# Side-chain swaps in a minibinder against transcription factor E

Target, the HTH TFE/IIEalpha-type domain of *Cenarchaeum symbiosum* transcription factor E: YEDPFIRIAVMIGGDEYLKVARSLLKAEDATDEEIASSTGLRINMVRKVLYDLFGKSLISGVRVKDERKGWFVYRWRSRREEVE

Starting minibinder, 75 residues: MSRREALRRFQRAFDRLLAVISRPNAVSPREHQRRINRYVRIIRAILRRFPRVDRFEIQMFIVLLQIIRRQNAND

A model of the two together, with the target as the first chain:
């Protein structure tokens, strides 16, 4: 795999980071539950990876209202999509 | 040198640094560290002269430096 975001994720934490990083690049943005579903990882592992990547400023989160439930959820995305 | 050319040189040097770090056993430990130092020096020279390089790749470079420092501390 060649994307620098993916390669750095692998260097940080191996296979779990690889799976989460791939999911984020494919989906544009995703909730932790969506990432867990697509990767097959347990939700707590997904959250650990997301918080670590967020603390390293490699991803960002947007707070979005879930219209069906009436509360806010975070949608995570790679910061690669941010411009200049 | 133009800003566009500086960005291309930064991206090329960054990709080469990633390739070196991804294969630590491809060469001797001394040669491995020499290659890391070479590309780190190139990237720093570009950033010193052209600070308007892609912010995401700069952030990835900072993380990569942290990884390198951890590997050196662990021997």
């Amino acid at each position: 795999y060649e994307d620098p975001f993916i390669r750095i994720a692998v260097m940080i934490g191996g296979d779990e980071y690889l799976k989460v990083a791939r999911s984020l690049l494919k989906a544009e943005d995703a909730t932790d539950e969506e990432i867990a579903s697509s990767t097959g990882l347990r939700i707590n592992m997904v959250r650990k990876v997301l918080y670590d990547l967020f603390g390293k400023s490699l991803i960002s989160g947007v707070r979005v209202k879930d219209e069906r439930k009436g509360w806010f959820v975070y949608r995570w995305r790679s910061r690669r999509e941010e411009v200049e | 040198m133009s800003r566009r050319e500086a960005l291309r040189r930064f991206q090329r040097a960054f990709d080469r640094l990633l390739a070196v770090i991804s294969r630590p056993n491809a060469v001797s430990p001394r040669e491995h560290q020499r290659r890391i130092n070479r590309y780190v020096r190139i990237i720093r020279a570009i950033l010193r002269r052209f600070p308007r390089v892609d912010r995401f790749e700069i952030q990835m470079f900072i993380v990569l430096l942290q990884i390198i420092r951890r590997q050196n501390a662990n021997d």

The site centred on a nonpolar patch formed by target Pro4, Phe5, Ile8, Met11, Ile12 and Leu58, bordered by positively charged Arg7, Lys56, Arg79 and Arg80. The binder met this surface with its first and third helices. All structures described here, and every gain, loss or absence of change, were computed rather than measured.

## 1. S22E

The S22E swap was predicted to improve binding over the starting design. In helix 1, binder Ser22 had hydrogen-bonded to target Arg7. The longer, negatively charged glutamate formed a salt bridge with that arginine and also reached target Met11, which probably explained the gain. Nearby, binder Phe14 gained contact with target Ile8, while binder Leu18 lost a backbone hydrogen bond to Arg7. This candidate became the best design so far.

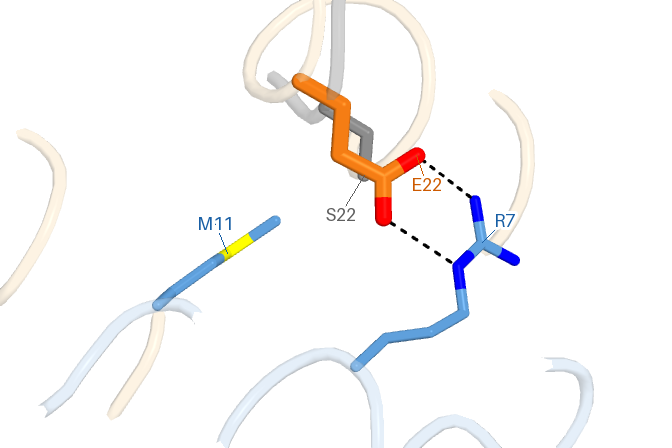
The S22E swap, with the old side chain in gray, the new one in orange, and target Arg7 and Met11 in blue. Here and below, any dashes link polar atoms that lie close in one sampled model; a bond that most other predictions lack is treated as absent in the text.

## 2. L18I and I67V

Together, L18I and I67V were predicted to impair binding severely. Binder Leu18 had rested against target Pro4, Arg7 and Met11, while Ile67 in helix 3 had only grazed target Ile8, Met11 and Ile12. The candidate could not be placed reliably on the target, leaving no new contacts to explain the loss, and it was dropped.

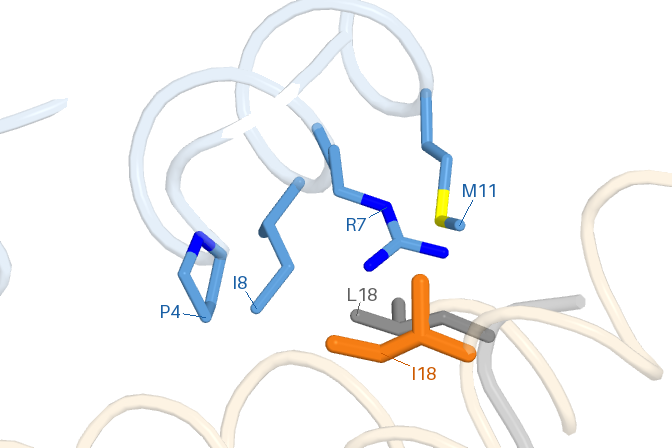
The L18I swap beside target Pro4, Arg7, Ile8 and Met11.

## 3. L18I, I21A and M60L

The candidate combining L18I, I21A and M60L was predicted to improve binding. Binder Ile18 kept the contacts with target Pro4 and Arg7 but exchanged Met11 for Ile8, and the small Ala21 gave up most of isoleucine's contact with Met11. Binder Leu60 covered target Pro4, Phe5 and Ile8, as methionine had, and added Leu58.

Elsewhere, binder Val63 and Leu64 settled against target Ile8, with Leu64 also reaching Met11. Binder Phe14 left Ile8, and binder Asp15 lost a salt bridge with Arg7. Fuller nonpolar packing along helix 3 may have outweighed these losses, although no swap was isolated. All three were carried forward. The tolerance of L18I here cast suspicion on I67V in the previous candidate.

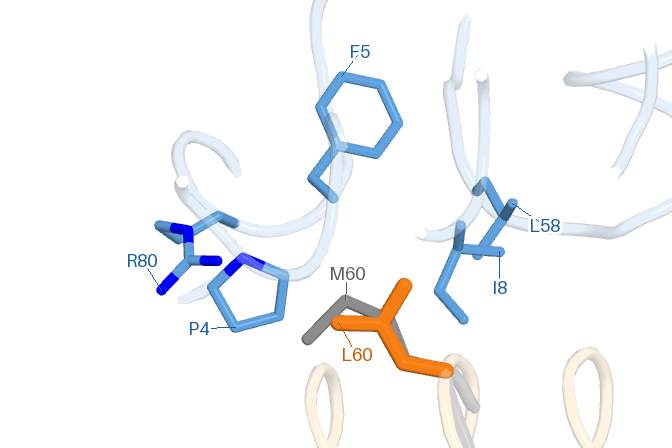
The M60L swap among target Pro4, Phe5, Ile8, Leu58 and Arg80.

## 4. E22L

E22L was predicted to impair binding. Leucine preserved the contact with target Met11 but could not replace the salt bridge from binder Glu22 to target Arg7. Although binder Asp15 paired with Arg7 again, binder Ile18 lost contact with target Pro4. The result suggested that glutamate's charge mattered beyond its packing, and Glu22 stayed.

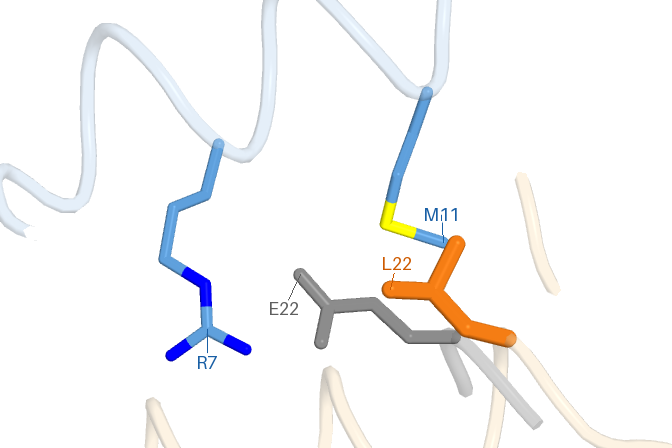
The E22L swap next to target Arg7 and Met11.

## 5. L64T

A large impairment of binding was predicted for L64T. Binder Leu64 had lain against target Ile8 and Met11, and with threonine no dependable arrangement of the complex emerged. Shorter, more polar and less favorable in a helix, threonine was plausibly a poor match for this oily surface. Leu64 was retained.

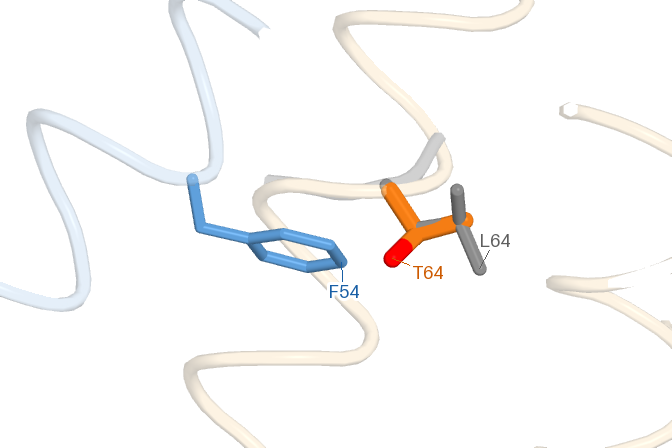
The L64T swap with target Phe54, the old binder superimposed on the new pose.

## 6. I18Y

I18Y was predicted to leave binding about the same. Binder Ile18 had touched target Pro4, Arg7 and Ile8, whereas the bulkier tyrosine met target Phe54 with the binder in a different pose. The similar outcome therefore did not show that tyrosine fitted the original site. The best design so far kept Ile18.

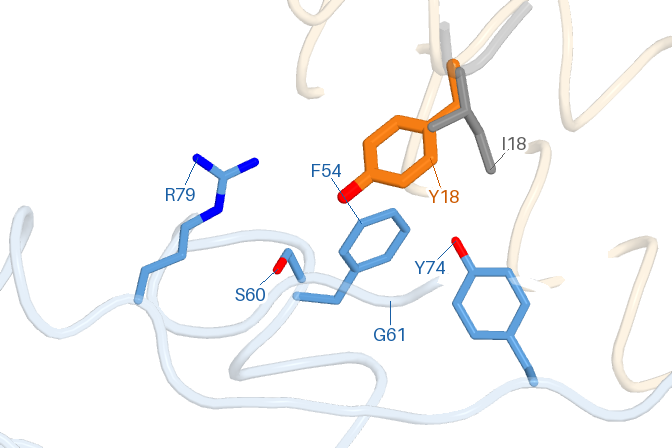
The I18Y swap with target Phe54, Ser60, Gly61, Tyr74 and Arg79, the old binder laid onto the new pose.

## 7. Q59H, L64Y and R70E

Combining Q59H, L64Y and R70E was predicted to impair binding greatly. Binder Gln59 had hydrogen-bonded to the backbone of target Lys56 and touched Ser57, and binder Leu64 had covered target Ile8 and Met11. Binder Arg70 had sat near the like charge of Lys56.

Glutamate could in principle have relieved that repulsion, but the candidate had no trustworthy pose. Loss of the hydrogen bond or crowding by tyrosine may have contributed, though the effects could not be separated. None of the swaps was kept.

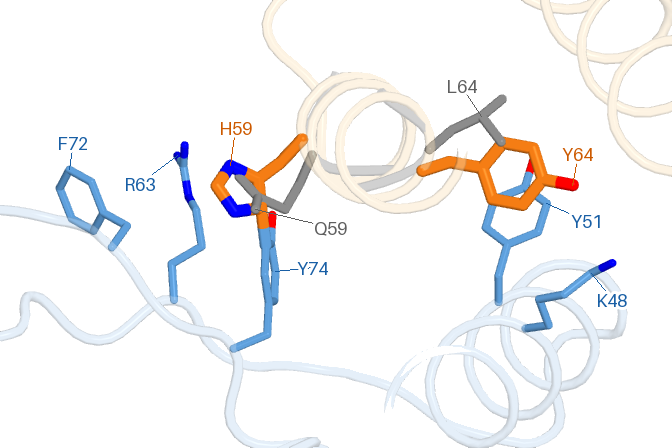
The Q59H and L64Y swaps with target Lys48, Tyr51, Arg63, Phe72 and Tyr74, the old binder overlaid on the new pose.

## 8. V63L

With V63L, the prediction was sharply impaired binding. Binder Val63 had nestled among target Ile8, Lys56 and Leu58, but the leucine candidate's placement was uncertain. Leucine is also nonpolar yet reaches farther from the backbone, so the space may have suited only a compact side chain. Val63 remained.

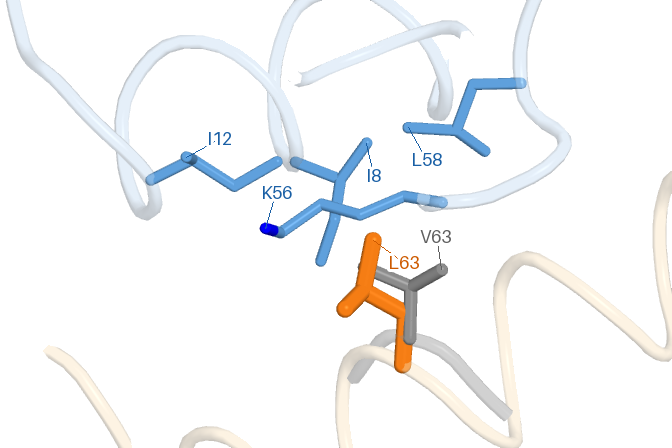
The V63L swap among target Ile8, Ile12, Lys56 and Leu58.

## 9. F56H and D75Q

The pair F56H and D75Q was predicted to improve binding substantially. In helix 3, binder Phe56 had contacted target Phe5, Leu58, Arg79 and Arg80; the smaller, more polar histidine kept only the two arginines. Position 75, at the binder's tail, made no lasting target contact before or after.

Binder Phe14 regained target Ile8, binder Asp15 again bridged to target Arg7, and binder Gln59 reached target Leu58, while binder Val63 and Leu64 both lost Ile8. These mixed changes did not clearly explain so large a gain, and neither swap could be credited alone. Both entered the best design so far.

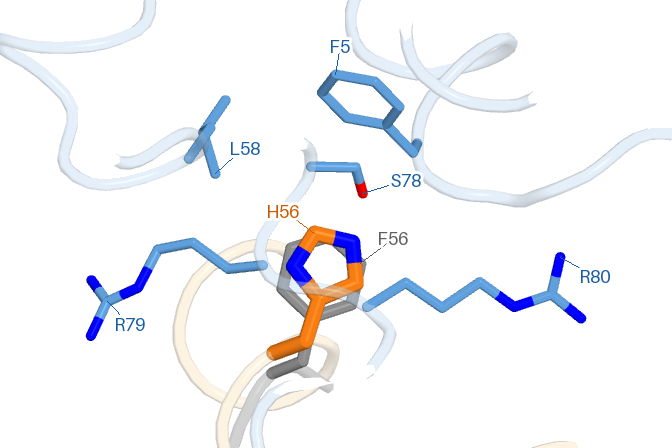
The F56H swap beside target Phe5, Leu58, Ser78, Arg79 and Arg80.

## 10. R55Q, Q59D and L60M

R55Q, Q59D and L60M were together predicted to impair binding. Binder position 55 traded faint contacts with target Glu82 and Glu84 for one with Arg79. Binder Asp59 still touched target Ser57 and formed a salt bridge with Arg79, but lost Leu58 and the hydrogen bond to the Lys56 backbone. Binder Met60 lacked leucine's contact with target Pro4.

The new salt bridge, even with an added hydrogen bond from binder Arg70 to the backbone of target Met11, apparently did not repay these losses. The candidate was set aside.

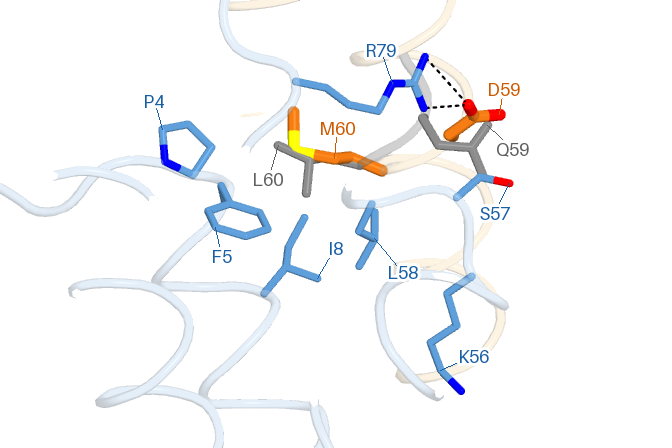
The L60M and Q59D swaps with target Pro4, Phe5, Ile8, Lys56, Ser57, Leu58 and Arg79.

## 11. F14I and I18E

For F14I with I18E, binding was predicted to be heavily impaired. Binder Phe14 had covered target Pro4 and Ile8, and binder Ile18 had met target Pro4 and Arg7. No reliable pose remained. Removing the aromatic ring, placing a charge against the nonpolar patch, or both could have been responsible. Neither swap was adopted.

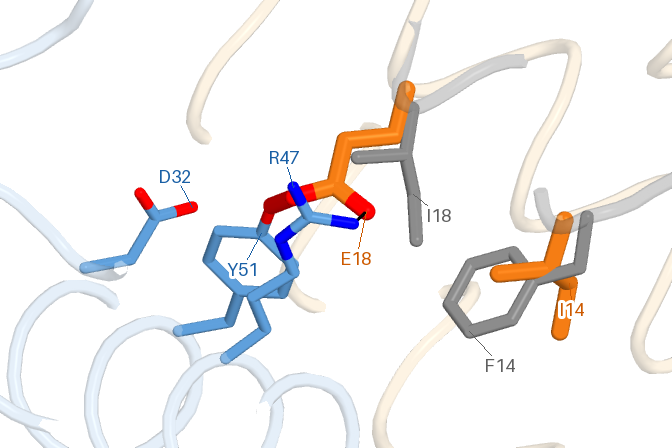
The I18E and F14I swaps with target Asp32, Arg47 and Tyr51, the old binder superimposed on the new pose.

## 12. A21V, I43L and H56F

Little change in binding was predicted for A21V, I43L and H56F. Binder Val21 pressed on target Met11 more than alanine had, while binder Ile67 lost that contact. Position 43, in helix 2, stayed out of the interface. Binder Phe56 recovered target Phe5 and Leu58 while keeping both arginines. The extra packing brought no net benefit, but the result also suggested that histidine was not essential. The best design so far was unchanged.

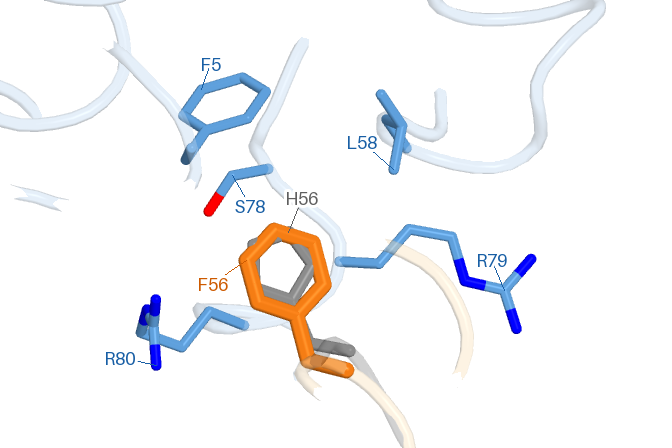
The H56F swap near target Phe5, Leu58, Ser78, Arg79 and Arg80.

## 13. I43M

I43M was predicted to have a roughly neutral effect on binding. Neither side chain made a persistent target contact from helix 2, which probably explained the tolerance, although binder Ile67 again lost target Met11. The swap was not kept.

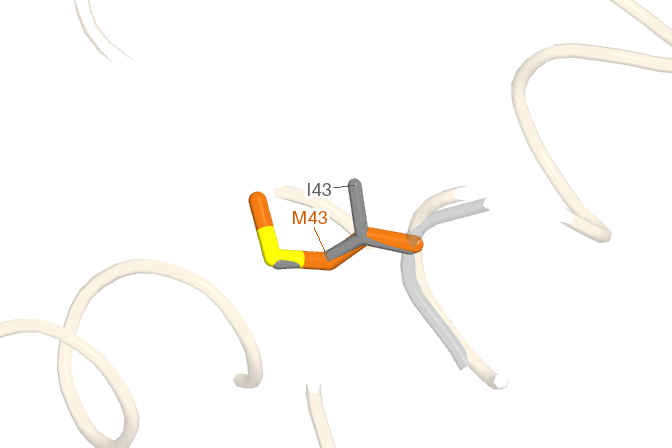
The I43M swap, with no target residue close enough to be drawn.

## 14. Q11R, F14L and H56F

Predicted binding held about level with Q11R, F14L and H56F. Binder Gln11 had made no steady contact, whereas arginine brought a like charge near target Arg80. Binder Leu14 lost phenylalanine's hold on target Pro4 and Ile8, and binder Leu60 lost target Leu58.

In possible compensation, binder Phe56 added target Phe5 and Leu58, and binder Ile18, Ala21 and Ile67 gained target Ile8, Met11 and Ile12, respectively. These swaps were not carried forward.

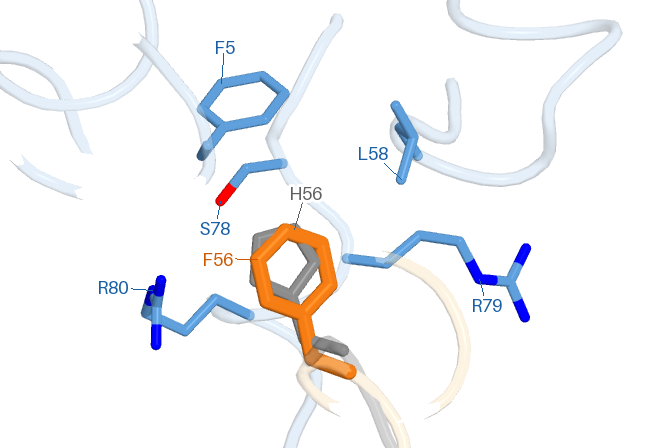
The H56F swap with target Phe5, Leu58, Ser78, Arg79 and Arg80.

## 15. R55H

R55H was predicted to leave binding essentially unchanged. Binder Arg55 had brushed target Glu82 and Glu84; histidine instead lay against target Glu81 and hydrogen-bonded to it, while binder Gln59 lost target Leu58. This exchange at the rim appeared to be an even one, and Arg55 stayed.

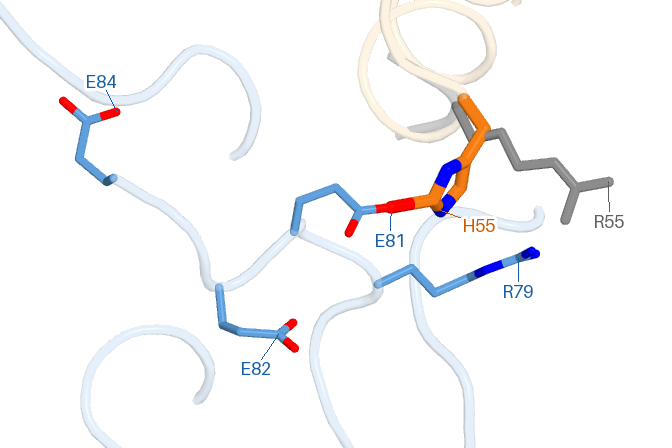
The R55H swap near target Arg79, Glu81, Glu82 and Glu84.

## The final design and what the target favored

Candidate 9 was the best overall. Carrying L18I, I21A, S22E, F56H, M60L and D75Q, it was predicted to bind far better than the starting design.

Final sequence: MSRREALRRFQRAFDRLIAVAERPNAVSPREHQRRINRYVRIIRAILRRFPRVDRHEIQLFIVLLQIIRRQNANQ

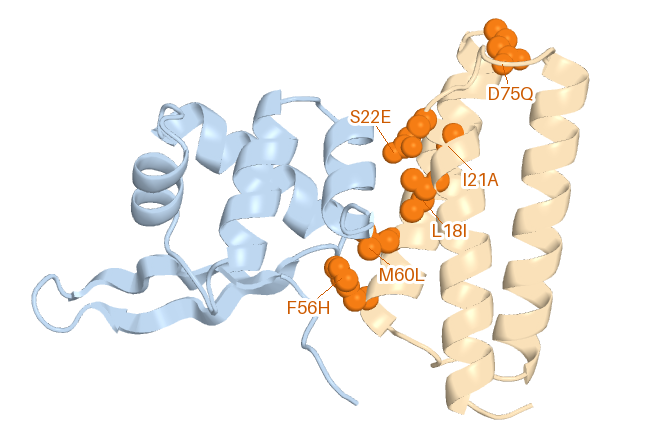
The whole final complex, with the target in pale blue, the binder in pale orange and side chains that differ from the start as orange spheres.

The predictions favored a nonpolar binder face of Phe14, Ile18, Leu60, Val63, Leu64 and Ile67 over the target's hydrophobic patch. At its border, they favored acidic binder Glu22, joined by Asp15, against target Arg7, and binder Gln59 hydrogen-bonding to the backbone of target Lys56. Binder position 56 accommodated histidine or phenylalanine against target Arg79 and Arg80, while positions 43 and 55 tolerated the single swaps tested.

The clearest changes to avoid in the binder were leucine in place of the acid at 22, the longer leucine at 63 and the small, polar threonine at 64. Less certainly, because they came with other swaps, the predictions also disfavored an acid at 18 or 59, tyrosine at 64 and valine at 67.